# Binder design against a TPM domain-containing protein from Hymenobacter lapidarius

Target sequence: MMGLARRSGGDPLQHDPRILATLMQSLEASLQDVKRVLVYVCDQSDGKQEYRHKLFGLWFQRHNAGRFVRHVVAAANGLYASVIYSKNNPFTSELEDSLPELTNKINQ

Starting minibinder: MSKLLRVIERPALRDGDRLRIEAYFIDLDPDDPETRLVEFRIILFDADGNVKRADEREYDWYDYEGLSEEELAERMEEAAAEFEAELQ

Predicted starting complex, target first:
């Protein structure tokens, strides 16, 4: 299993559809390899990570069209992170089994 | 600002597990109505009451505006079923 983390210092995720569409395009490009797993971590530097997290969740719902699965693995204590992968990922069973341990480690 | 809309608790589909689904209205940016959302927080418990899995799902408020309590519950159950199917 290969994971990619994306963190954008000075993240421009105000509600701007162009920026969110660019993020979705990047996610789609990365996940064309169906074995890949992305970890998306919201930038904490300006204190707006919860806003970005929820806005990303809304945008993901609007544009995913059933292609990808997203799980929130951190949403407390200023840390907001999601795991995203293709529904066609052949390792989904192993990933799903590991999510509780990952969530516990992230939230320590 | 956030507001709790509804809580559903029920047995999960797998033996012994329990499911809790909470629905919230969230107005992320009061100056931008397009950032209004409904968030479902989904929590799966084992038979001993320990959390096995938790997740959050955000939805467009305008797909939920005006729904009856029964219609909201149907949407919450659909999300819970999808969440449980992903655990397979």
């Amino acid at each position: 299993m290969m994971g990619l983390a994306r963190r954008s210092g000075g993240d421009p995720l105000q509600h701007d559809p162009r920026i969110l569409a660019t993020l979705m395009q990047s996610l789609e490009a990365s996940l064309q390899d169906v074995k890949r797993v992305l970890v998306y971590v919201c930038d904490q530097s300006d204190g707006k990570q919860e806003y970005r997290h929820k806005l990303f969740g809304l945008w993901f719902q609007r544009h995913n069209a059933g292609r990808f699965v997203r799980h929130v693995v951190a949403a407390a204590n200023g840390l907001y992170a999601s795991v995203i992968y293709s529904k066609n990922n052949p390792f989904t069973s192993e990933l799903e089994d590991s999510l509780p341990e990952l969530t516990n480690k992230i939230n320590q | 600002m956030s507001k709790l809309l509804r809580v559903i608790e029920r047995p999960a589909l797998r033996d012994g597990d329990r499911l809790r689904i909470e629905a919230y209205f969230i107005d992320l940016d009061p100056d931008d109505p397009e950032t209004r959302l409904v968030e479902f927080r989904i929590i799966l418990f084992d038979a001993d009451g320990n959390v096995k899995r938790a997740d959050e799902r955000e939805y467009d408020w305008y797909d939920y505006e005006g729904l009856s309590e029964e219609e909201l519950a149907e949407r919450m159950e659909e999300a819970a079923a999808e969440f449980e199917a992903e655990l397979q």

All structures and outcomes here are computed, so each verdict is a prediction rather than an assay result.

## Step 1

Does R53→H + E58→L + E82→N + E86→K make the binder bind the target better?

Prediction: No, it binds worse. On strand 4, binder position 53 trades a salt bridge with target E96 and packing on L99 for contact with P100. Leucine at binder position 58 loses the salt bridge to target R70 and contact with target L58. Binder D55 also loses its hydrogen bonds to target H71 and V72. The two helix substitutions make no steady contact. Lost polar pairings may explain the drop, but no single mutation can be blamed.

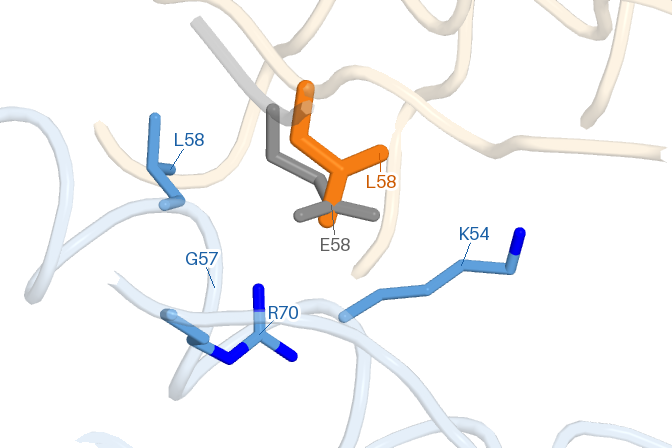
Binder E58→L beside target K54, G57, L58 and R70, with the old side chain gray, the new one orange and target residues blue. Only one of the repeated predictions is pictured each time, with dashes for its possible hydrogen bonds; the description keeps to bonds found in a majority of the models.

## Step 2

How should L37→A rank against the best design so far, still the starting one?

Prediction: Below it. Binder L37, on strand 3, rests against K54 and L58 of a target helix. Alanine reaches only L58, suggesting that leucine's longer nonpolar side chain is useful for covering the hydrocarbon stem of K54.

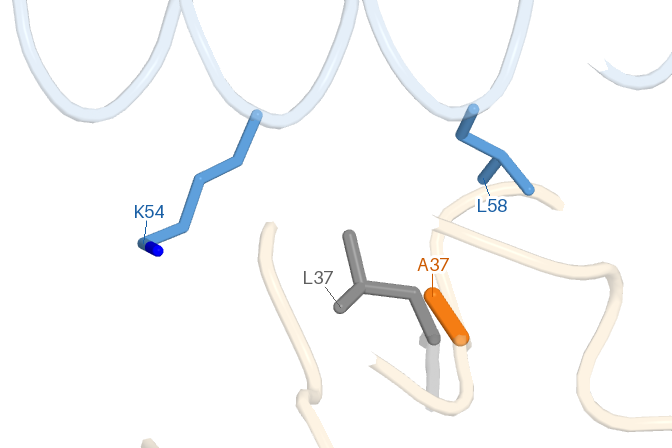
Binder L37→A with target K54 and L58.

## Step 3

Does the F40→I variant gain or lose affinity for the target?

Prediction: It gains affinity and becomes the best design so far. Neither residue at this strand 3 position touches the target steadily, so contacts do not explain the gain. Isoleucine's general liking for strands could play a part.

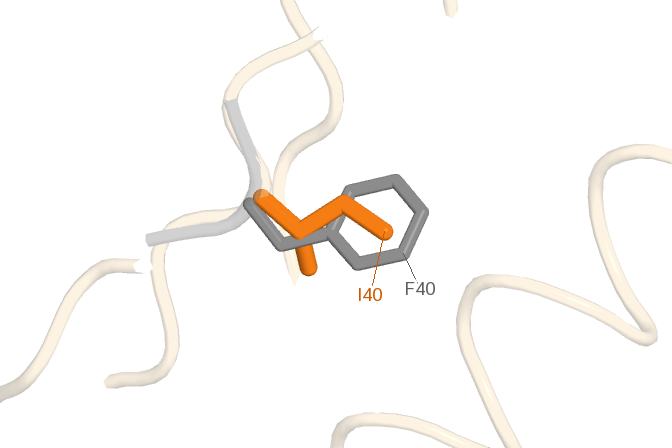
Binder F40→I, with no target residue close enough to draw.

## Step 4

Does E34→N strengthen, weaken or preserve binding?

Prediction: It weakens binding, by this estimate. This binder loop position keeps its backbone hydrogen bond with target R62, but the shorter asparagine no longer lies against target H15. Binder T35 also leaves H15, and binder R53 leaves target P100. A looser fit of the loop around H15 is a plausible cause.

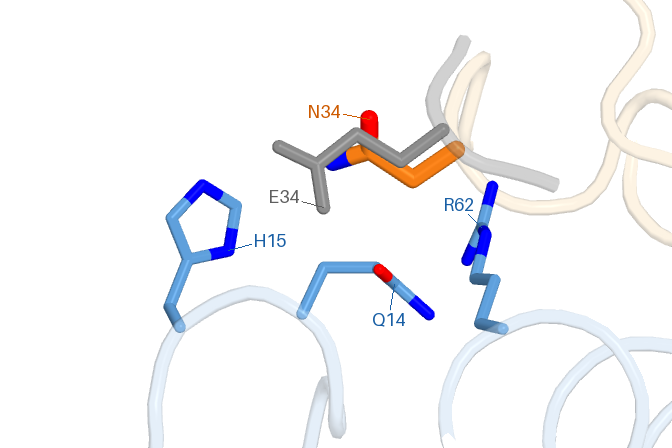
Binder E34→N with target Q14, H15 and R62.

## Step 5

What happens to binding with L28→M + D32→L + A54→L + E56→Y?

Prediction: Binding falls sharply, and the model finds no reliable bound arrangement. Previously, binder L28 nestled against target Y51, K54 and L55, while binder A54 only grazed target V72. Binder D32 and E56 hydrogen-bonded to target H15 and H53, respectively. Leucine cannot replace the D32 side chain as a bonding partner, and tyrosine adds bulk at 56, but the individual effects cannot be separated.

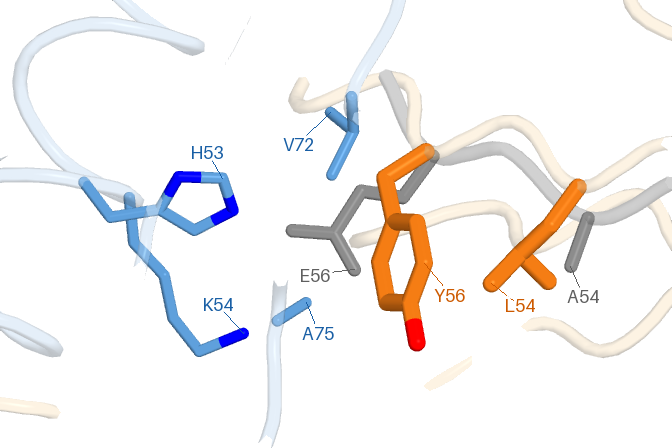
Binder E56→Y and A54→L with target H53, K54, V72 and A75.

## Step 6

Does D32→E + D55→S + E58→G + E86→D improve binding?

Prediction: No, it binds far worse, with no dependable placement on the target. All four positions had contacts: binder D32 with target H15, D55 with H71 and V72, E58 with the helix and R70, and E86 with V69 and H71. Shortening D55 and removing the E58 side chain together may strip strand 4 of important support.

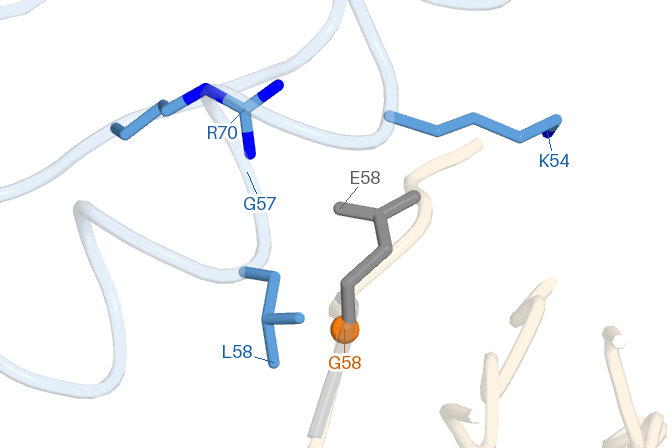
Binder E58→G, laid onto the earlier design's pose, with target K54, G57, L58 and R70.

## Step 7

Where should T35→S rank against the best design so far?

Prediction: Below it. Serine lacks threonine's methyl group, and this binder loop position loses its contact with target H15, as does neighboring E34. As in step 4, the result suggests that close packing around the histidine helps.

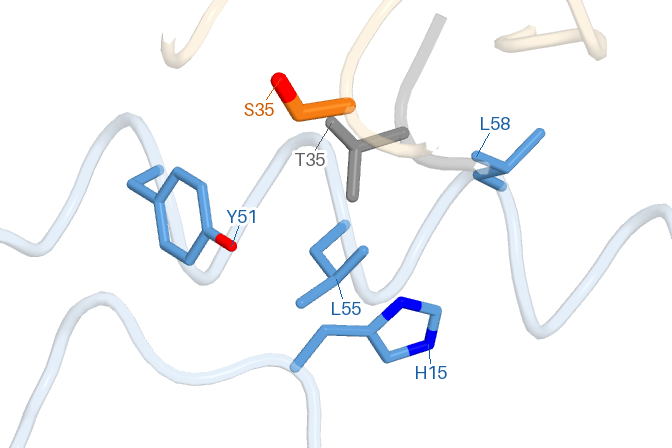
Binder T35→S with target H15, Y51, L55 and L58.

## Step 8

Is affinity gained or lost with I26→K + E56→R?

Prediction: Much is lost, and the docking becomes uncertain. Binder I26, on strand 2, lay against target K54, while binder E56 hydrogen-bonded to target H53 and touched V72. Both mutations bring positive charge near K54, so repulsion is a reasonable inference, though neither is tested alone.

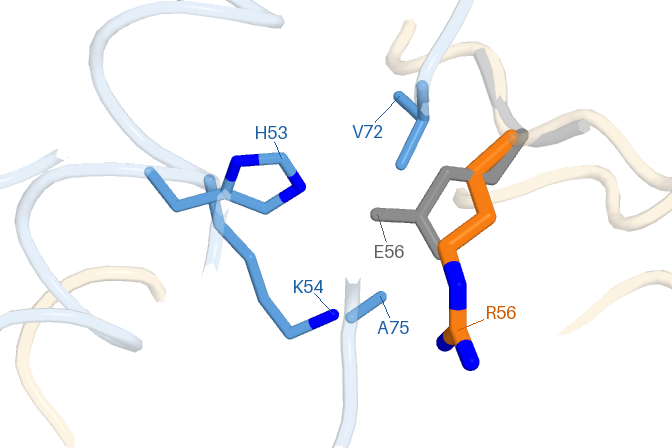
Binder E56→R, laid onto the earlier design's pose, with target H53, K54, V72 and A75.

## Step 9

Is binding strengthened, weakened or preserved by F45→L + E86→H?

Prediction: It is roughly preserved, and the pair is not kept. Binder position 45, on strand 3, makes no steady contact either way. On the binder helix, H86 retains packing on target V69 and H71 and replaces a like-charge approach to target E96 with a hydrogen bond. Meanwhile, binder R53 loses its salt bridge to E96 and binder E34 leaves target H15. Gains and losses may cancel.

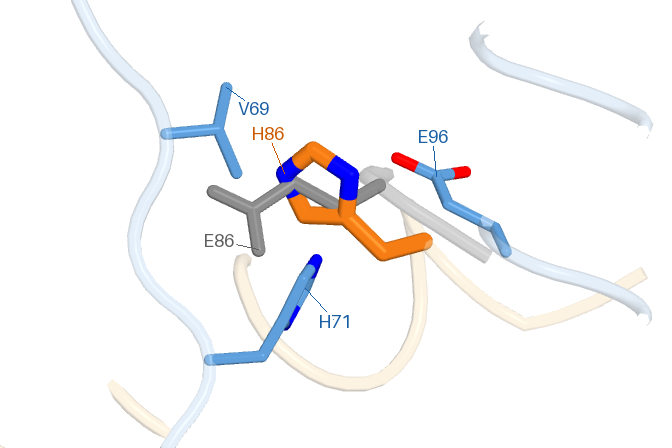
Binder E86→H with target V69, H71 and E96.

## Step 10

If E58→D is introduced, what happens to binding?

Prediction: Binding decreases greatly. Aspartate keeps the charge but is one carbon shorter. It still touches target G57 and L58, yet loses both the packing on target K54 and the salt bridge to R70. Reach appears to matter here.

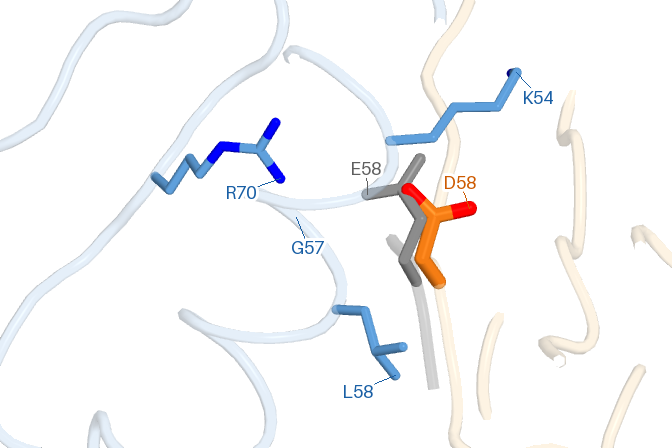
Binder E58→D with target K54, G57, L58 and R70.

## Step 11

Does E58→Q make the binder bind better?

Prediction: Yes, binding goes up, and Q58 joins I40 in the best design so far. Glutamine matches glutamate's length, keeps the packing on target K54, G57 and L58, and meets R70 with a hydrogen bond instead of a salt bridge. Together with step 10, this suggests that length and a polar tip count for more than charge. The neutral amide may also be easier to bury.

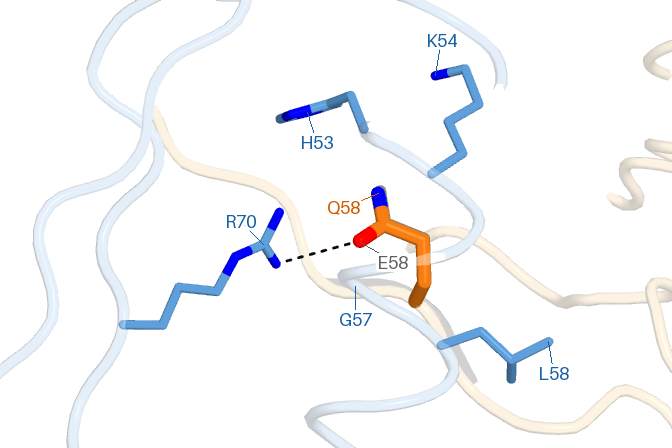
Binder E58→Q with target H53, K54, G57, L58 and R70.

## Step 12

How should D29→N + L37→F + A54→R + Q88→H rank against the best design so far?

Prediction: Far below it. Binder F37 retains leucine's contacts with target K54 and L58, loop residue N29 gains a hydrogen bond to the backbone of target L13, and binder positions 54 and 88 remain marginal. However, binder D55 loses hold of target H71, and binder R53 swaps its salt bridge with target E96 for a bond to that residue's backbone. Added bulk may shift strand 4, but the responsible mutation is unknown.

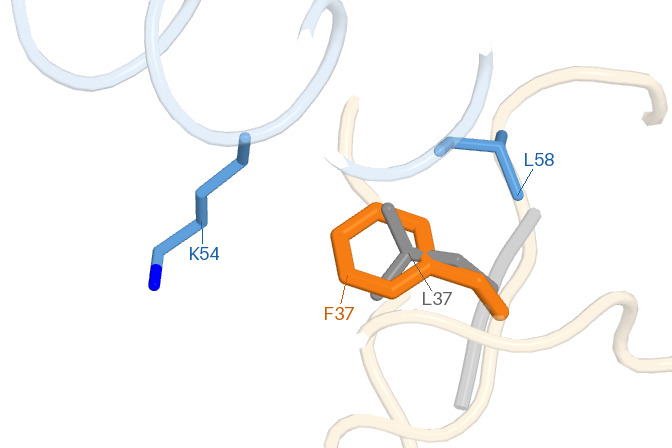
Binder L37→F with target K54 and L58.

## Step 13

Does the I26→D + F45→L variant gain or lose affinity?

Prediction: It gains affinity, and both mutations carry forward. Binder D26 forms a salt bridge with target K54, where isoleucine offered only packing, while L45 has no steady contact. The charge pairing is a plausible explanation and fits the setback with lysine in step 8, although I26→D is never tested alone.

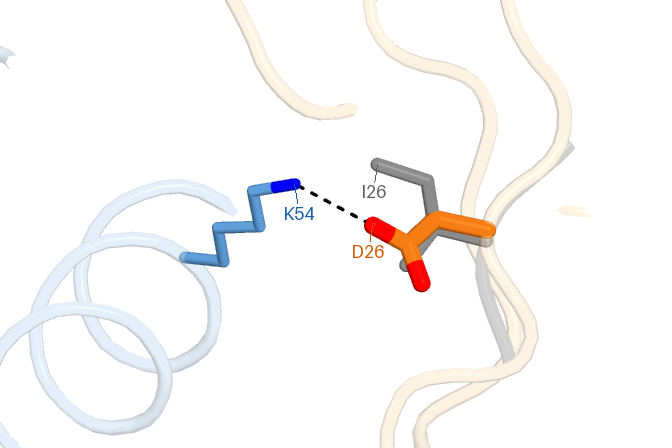
Binder I26→D with target K54.

## Step 14

Does S2→F + Y64→F + A85→S + E86→Y strengthen, weaken or preserve binding?

Prediction: It strengthens binding, by this estimate, and all four are kept. Binder Y86 extends the packing on target V69 and H71 to E96, placing a neutral ring beside that acid. Binder F2 just brushes target K54, F64 and S85 make no steady contact, and binder R53 leaves target P100. Tyrosine makes the clearest new contact, but credit belongs to the group.

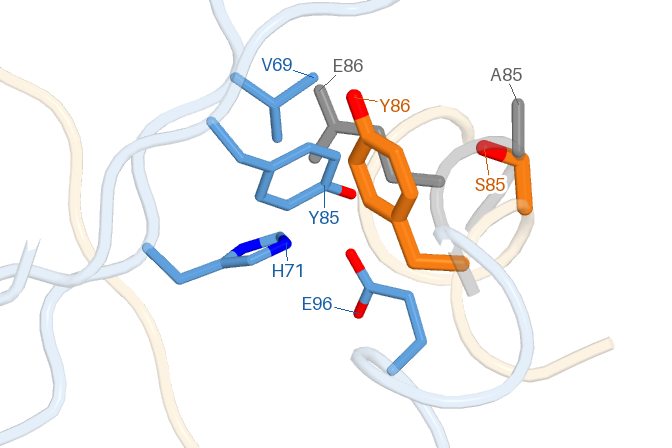
Binder E86→Y and A85→S with target V69, H71, Y85 and E96.

## Step 15

What happens to binding with D60→W?

Prediction: Binding drops steeply, leaving no trustworthy model of the complex. Binder D60, on strand 4, formed a salt bridge with target R62. Tryptophan removes the charge and adds a large ring, and either change could be responsible.

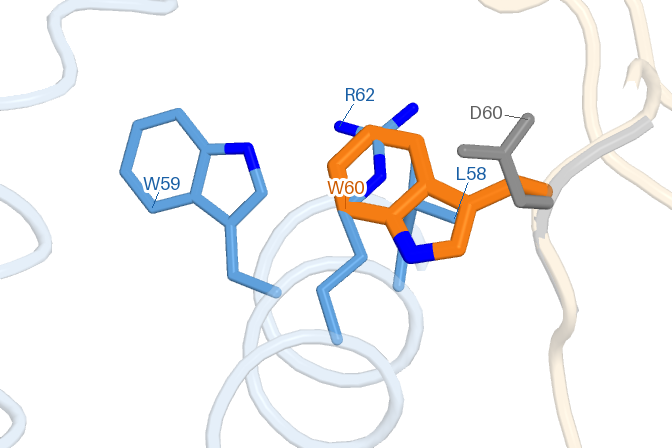
Binder D60→W, laid onto the earlier design's pose, with target L58, W59 and R62.

## Step 16

Does L28→Q + D32→L + L37→H + E56→R improve binding?

Prediction: No, it binds far worse, with no convincing bound orientation. Polar residues replace the two binder leucines that covered target Y51, K54, L55 and L58. The binder's acidic partners for target H15 and H53 also disappear. This mismatch could explain the result, without singling out one mutation.

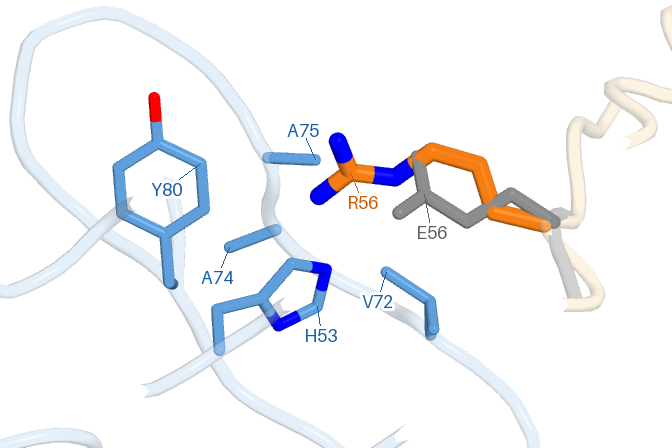
Binder E56→R, laid onto the earlier design's pose, with target H53, V72, A74, A75 and Y80.

## The final design

The overall best comes from step 14 and carries S2→F + I26→D + F40→I + F45→L + E58→Q + Y64→F + A85→S + E86→Y. Its interface is confidently modelled, and it is predicted to bind far better than the starting design.

Final sequence: MFKLLRVIERPALRDGDRLRIEAYFDDLDPDDPETRLVEIRIILLDADGNVKRADERQYDWYDFEGLSEEELAERMEEAAAEFESYLQ

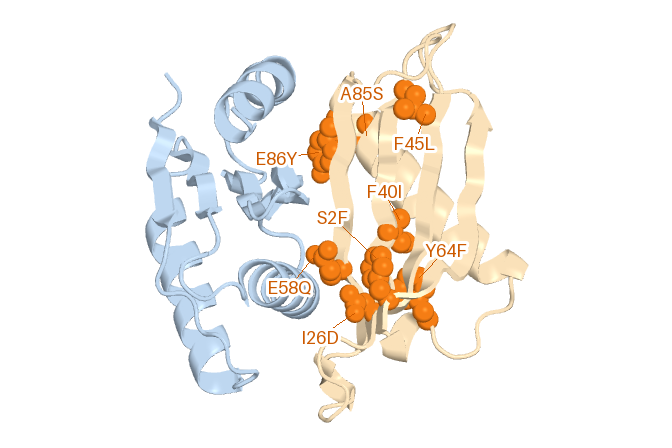
The final complex, with the target pale blue, the binder pale orange and side chains that differ from the start as orange spheres.

## What this target wants

Along the target helix, the predictions favor nonpolar packing flanked by acids. Binder L28 and L37 cover target Y51, K54, L55 and L58, while binder D26 and E39 pair with K54 and D60 pairs with R62. Binder position 58 does best with glutamine, which is long enough to lie along the helix and bond to target R70.

Elsewhere, the favored design keeps binder D32, E34 and T35 around target H15. Binder D55 bonds to target H71 and V72, E56 to H53, and R53 to E96, while Y86 covers V69, H71 and E96. Single mutations support the choices at binder positions 34, 35, 37, 58 and 60, along with isoleucine at 40 away from the interface. The others rest on modelled contacts or grouped changes.

The predictions argue against shortening the side chains at binder positions 34, 35, 37 and 58, against tryptophan at 60 and, more tentatively, against adding positive charge near target K54.